Fitting a helical minibinder to a DAGKc domain-containing protein

Nonpolar side chains gain from being shielded from water, but they offer a partner little of the directional guidance that hydrogen bonds provide. This was the problem posed by a largely helical, leucine-rich site on a DAGKc domain-containing protein from unclassified Acidobacteriota.

The target sequence, possibly one domain of the protein, was: MDNGEHRHDDLMTTVAILNPKSASGKTAETWAKVRAHLPEPVEALETKAPGHGIELTANAIKNGARTIIAVGGDGTINEVVNGFFEDERLISSEAILGIIPHGTGSDFRRILNLPLDEKTAAAVIHRGQPRMVDIMKVHYTRTDGTSAVRYSINITSFGMGGAVAARANRSSKALGGQFAFLAATLQTALTFSGNSVTLRLDESKRIEAKITNVAVGNGQYHGAGMWVCPGASIDDGLLDVTVIRYLSLLELARNLPALYNGRIYSHPKVQSHRVKVVHADSRELALIEIDGEPLGRLPIEVSVLPKAIRVLIP

The starting minibinder, of 65 residues, was: LDVDDVIEFVIVFAKQFPKNTDDDDPAPEIVEIVVDVLKESNFGDFSDEEEEELIKEIIIALKDD

All structures and effects described here were computed from a structural model and remain unverified by experiment. Each variant was made from, and compared with, the best design so far, called the template. Mutated positions always refer to the binder. The first template, the starting design, could not be placed reliably on the target.

1. With V to N at position 10 and I to F at position 33, the binder was predicted to bind less readily. The mutations put a polar amide in the first helix and an aromatic ring in the second. Neither template nor variant had a dependable binding mode, so contacts could not explain the decline, and both mutations were dropped.

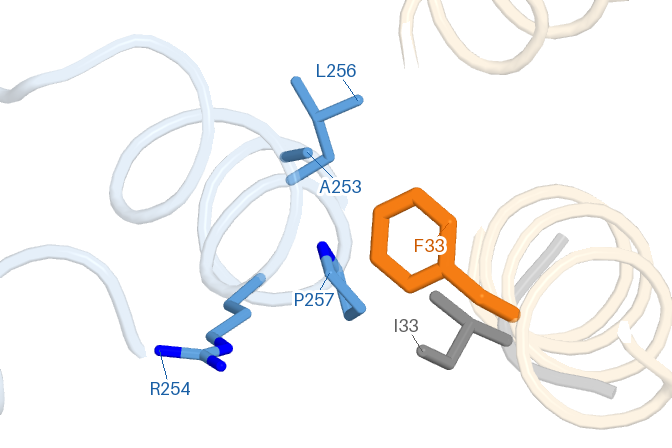
I to F at position 33, with the old binder laid onto the new pose, the old side chain gray, the new one orange, and target A253, R254, L256 and P257 blue. In every panel, a dashed line is a polar contact in that particular model; the discussion ignores those that don't recur across predictions.

2. For the variant with F to K at position 13 and V to E at position 37, the computed strength of binding shrank. The first and second helices each traded a nonpolar side chain for a charge, which is costly to bury. That explanation remained a guess, since the binder's placement was still uncertain. The template stayed.

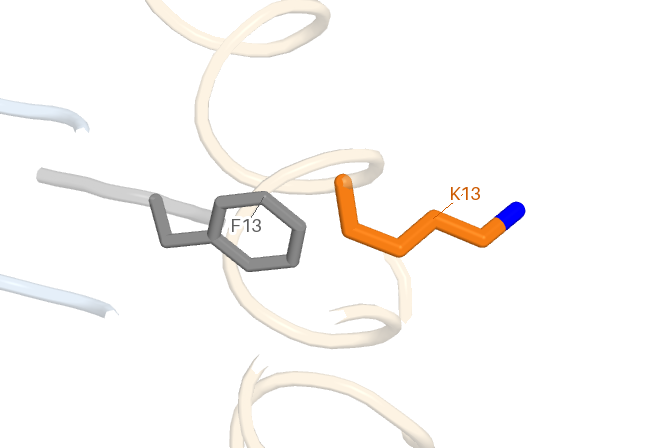
F to K at position 13, with the old binder laid onto the new pose and no target residue near enough to draw.

3. F to Y at position 9 and Q to M at position 16 left predicted affinity diminished versus the template. Within the first helix, a ring gained a hydroxyl and an amide gave way to a thioether. Again there was no trustworthy interface to interpret, and the pair was set aside.

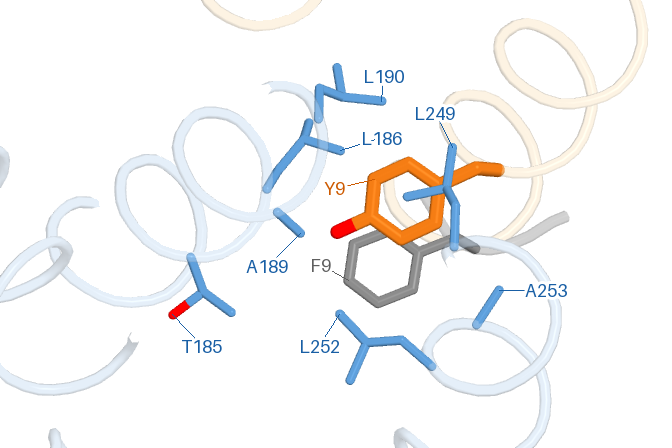
F to Y at position 9, with target residues including L186, A189, L249 and L252.

4. Modelled binding after Q to Y at position 16 and L to I at position 62 was stronger. The binder now took up a defined position, with Y16 of its first helix lying against target P257 and Y260. Binder I62, in the third helix, made no consistent contact with the target. Aromatic rings pack well against proline and each other, making the tyrosine the likelier cause, although neither mutation was tested alone. Both entered the template.

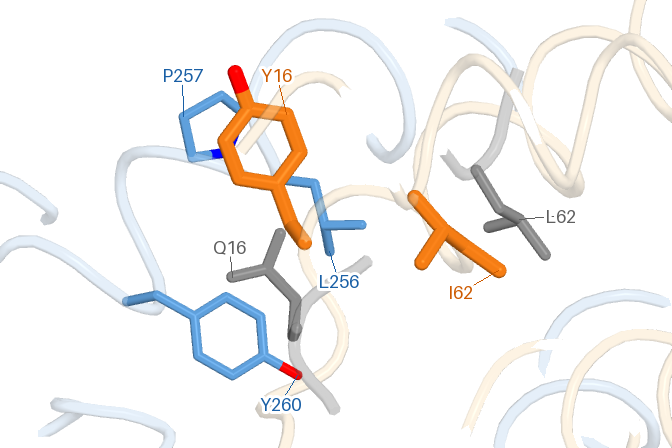
Q to Y at position 16 and L to I at position 62, with target L256, P257 and Y260.

5. L to F at position 1, with I to L at position 30, appeared in the model to impair binding severely. In the template, L1 at the chain's start had rested on target L190 and L249, and I30 in the second helix on target L182. The variant lost its defined placement and was discarded. Both replacements were nonpolar, suggesting that shape mattered at one position or both.

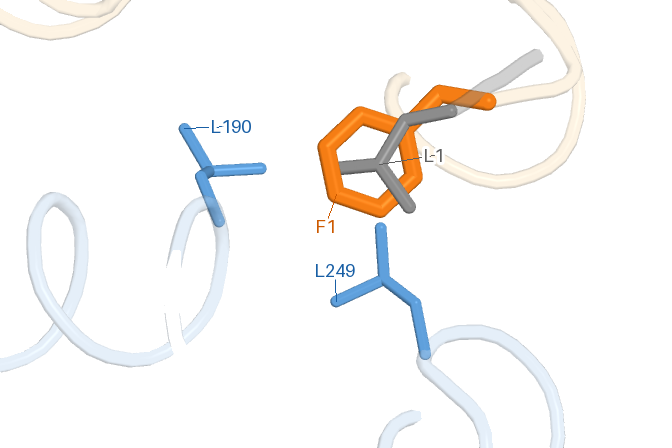
L to F at position 1, with target L190 and L249.

6. Carrying V to L at position 6 and F to L at position 9, the binder was predicted to bind far less readily. In its first helix, V6 had touched target L190 and L249, while F9 had nestled among target L186, A189, L249, L252 and A253. Lengthening one side chain while shrinking the other may have spoiled a close fit, for no reliable binding mode survived. The template was unchanged.

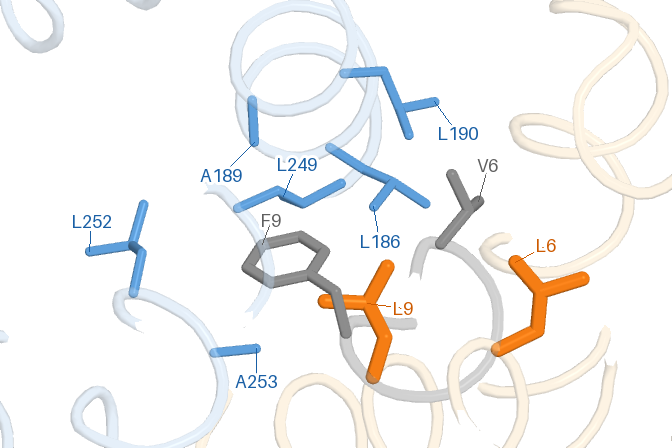
V to L at position 6 and F to L at position 9, with target residues including L186, L190, L249 and L252.

7. For the variant with Y to E at position 16 and N to Q at position 20, the predicted strength of binding persisted at about the same level. Binder E16 still lay against target P257 and Y260. One helical turn along, N20 had only grazed target T104 and Q178, whereas Q20 made a backbone hydrogen bond with target T104 and met Y260. Either the ring at position 16 was dispensable or the glutamine offset its loss. Neither mutation was kept.

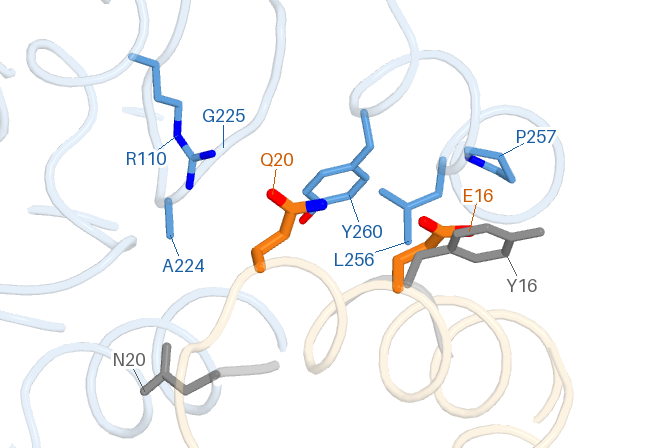
Y to E at position 16 and N to Q at position 20, with the old binder laid onto the new pose and target residues including R110, P257 and Y260.

8. I to T at position 33 improved predicted affinity over the template. From the second helix, the isoleucine had contacted target F179, L182 and A183; threonine kept L182 and A183 but gave up F179. Threonine shares isoleucine's branching near the backbone with less bulk, and may have let the helix seat more comfortably, though the contacts alone did not explain the gain. The mutation was carried forward.

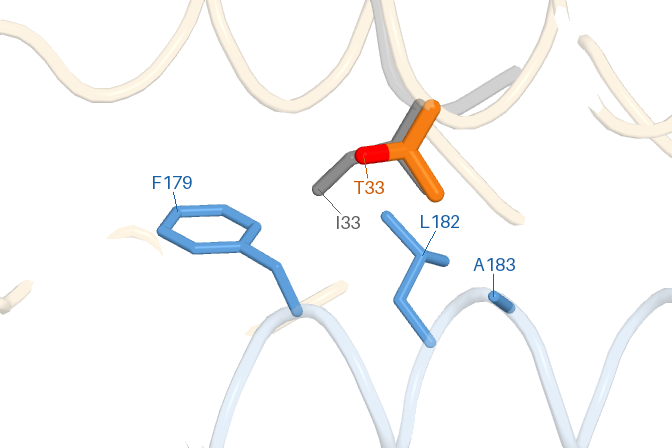
I to T at position 33, with target F179, L182 and A183.

9. Computed binding after V to I at position 10 and S to M at position 41 was weaker. Position 10 only brushed target L186 with either side chain. In the second helix, S41 had scarcely reached target L190, whereas M41 lay against both Q187 and L190, and binder E40 gained a hydrogen bond to target Q187. These added contacts left the decline unexplained, and the variant was dropped.

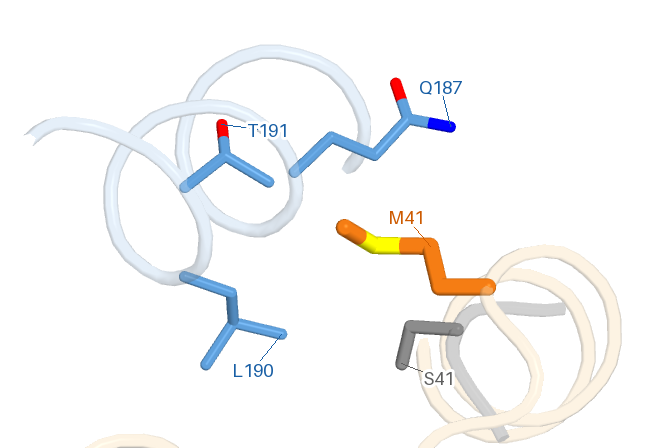
S to M at position 41, with target Q187, L190 and T191.

10. F to Y at position 9, now made alone, appeared to impair modelled binding. The ring kept the same target neighbours: L186, A189, L249, L252 and A253. None of their side chains can form a hydrogen bond, so the hydroxyl probably gave up water without compensation. The template retained phenylalanine.

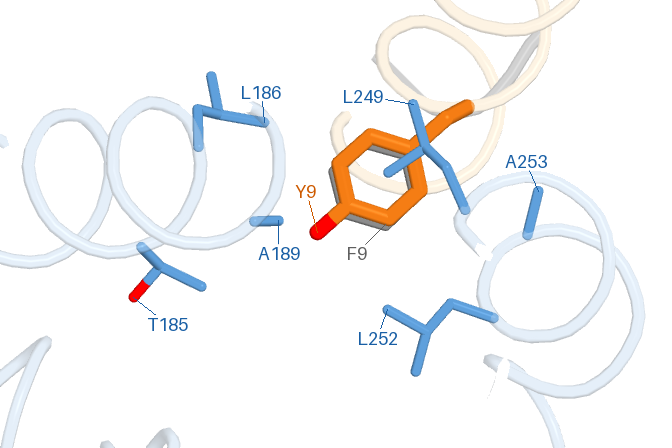
F to Y at position 9, with target residues including T185, L186, L249 and A253.

11. Given L to W at position 1 and F to I at position 9, the binder was expected to bind far less readily. Its L1 had met target L190 and L249, and its F9 the adjoining patch around target L186, A189 and L252. The variant could no longer be placed with confidence and was rejected. A bulky indole, a missing phenyl ring or both may have upset the fit.

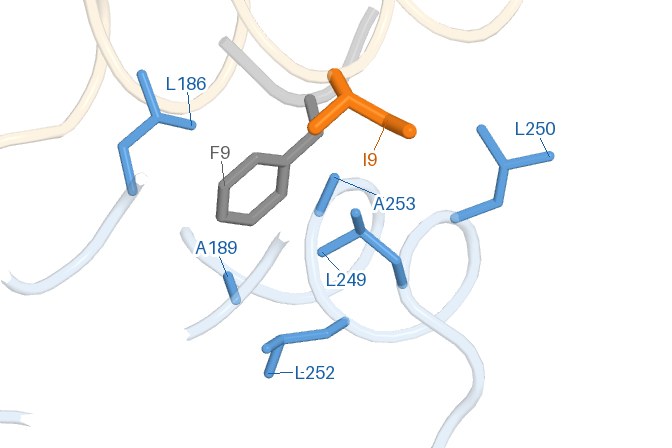
F to I at position 9, with target residues including L186, A189, L249 and L252.

12. For the variant with P to A at position 18, the predicted strength of binding grew greatly. The proline, in the first helix, had touched target A224 and made a backbone hydrogen bond with target Q178. Alanine had no lasting target contact, but its neighbours gained some: binder F17 met target F181, binder N20 met target Y260, and binder T21 hydrogen-bonded to target Q178. Binder I30 lost a contact with target F179. Proline lacks the amide hydrogen that helices depend on, so its removal plausibly let this stretch settle against the target. The variant became the template.

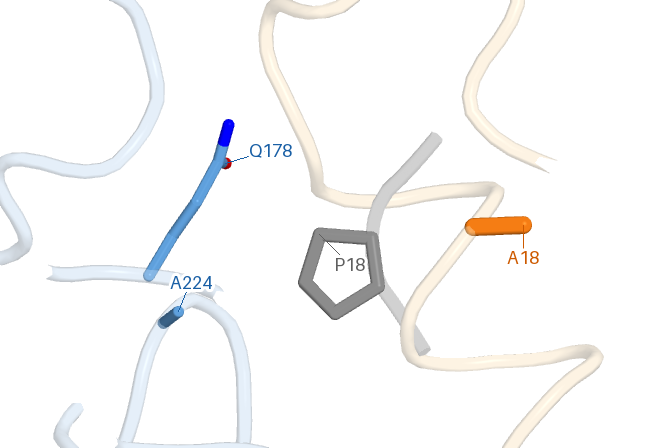
P to A at position 18, with target Q178 and A224.

13. E to Q at position 29 left predicted affinity about level with the template's. Both side chains reached from the second helix to target F179, suggesting that this contact needed no negative charge. Elsewhere, binder D22 lost its packing against target T104. The mutation was not adopted.

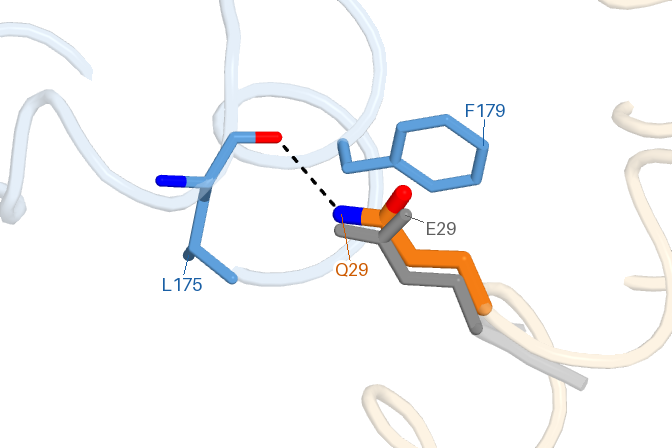
E to Q at position 29, with target L175 and F179.

14. Modelled binding after I to R at position 30 was far weaker. Isoleucine had covered target L182, but arginine lay against target F179 instead. Binder E8 gained target L250, while binder L1, F9 and F13 lost target L190, L256 and M226, respectively. A long, charged side chain probably suited this nonpolar spot poorly and disturbed the seating of the first helix as well. Isoleucine stayed.

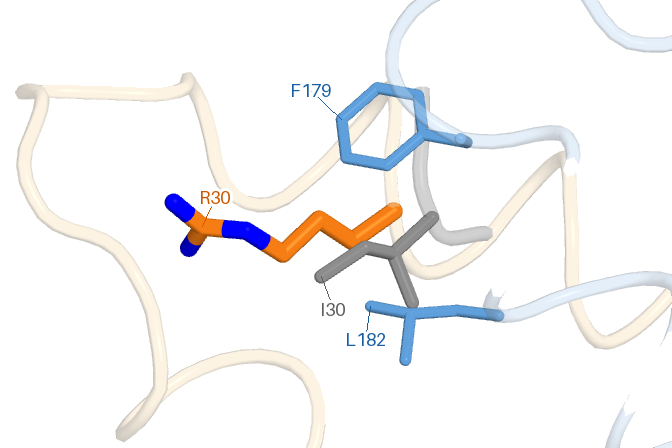
I to R at position 30, with target F179 and L182.

15. V to T at position 10, with E to K at position 29, appeared to have little effect on computed binding. Binder T10 engaged target L186 more fully than valine had, while binder F13 lost that contact, possibly an even trade. Binder K29 still met target F179 despite the reversed charge, presumably through its methylene groups. The template remained as it was.

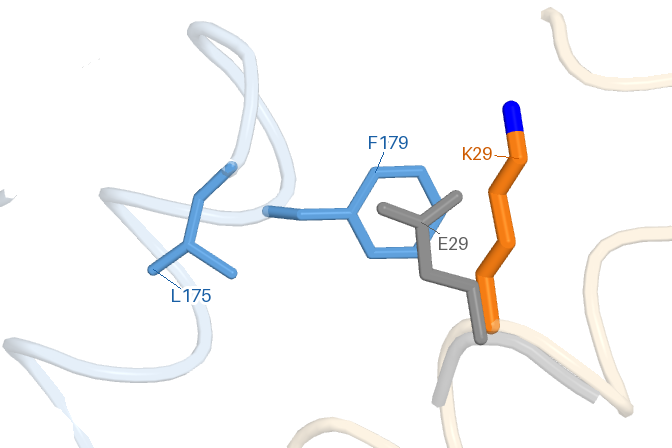
E to K at position 29, with target L175 and F179.

16. With F to L at position 13, the binder was predicted to bind much as before. Leucine kept this first-helix position in contact with target L182, T185, L186 and L256, but lost M226. Binder V10, V12 and I30 gained packing against target L186, P257 and F179, respectively, while binder F17 lost target F181. Such adjustments may have compensated for the smaller side chain. The mutation was not carried forward.

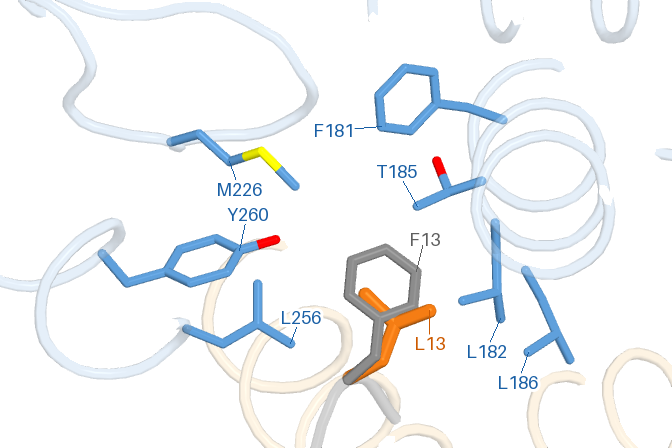
F to L at position 13, with target residues including L182, T185, L186, M226 and L256.

The best design was variant 12, with a confidently modelled interface and far stronger predicted binding than the start. It combined Q to Y at position 16, P to A at position 18, I to T at position 33 and L to I at position 62.

Its sequence was: LDVDDVIEFVIVFAKYFAKNTDDDDPAPEIVETVVDVLKESNFGDFSDEEEEELIKEIIIAIKDD

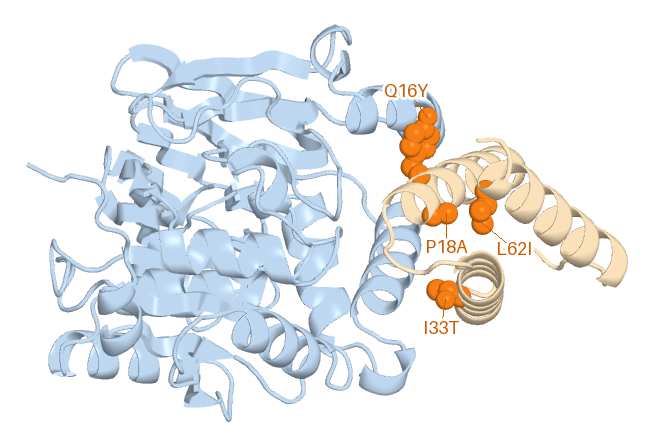
The whole final complex, with the target pale blue, the binder pale orange and side chains that differ from the start as orange spheres.

The predictions favored a closely fitted nonpolar face built mainly from the binder's first two helices. Binder L1, V6 and F9 covered the region around target L249, F13 spanned target L182 and L256, and Y16 met target P257 and Y260. Binder F17, I30, T33, V34 and V37 lined the target stretch from Q178 to Q187. Polar links, never tested by direct mutation, joined binder E8 to target R254 by a salt bridge, and binder T21 and D22 to target Q178 and T104 by hydrogen bonds.

The preferred side chains were phenylalanine at position 9, a helix-friendly alanine at 18, nonpolar isoleucine at 30 and compact threonine at 33. Position 13 accepted phenylalanine or leucine, position 29 seemed indifferent to charge, and tyrosine at 16 was plausibly useful but not shown to be essential. Larger residues at positions 1 and 6 were suspect, though tried only alongside other mutations. The predictions argued most directly against a hydroxyl on the ring at 9, proline at 18 and arginine at 30.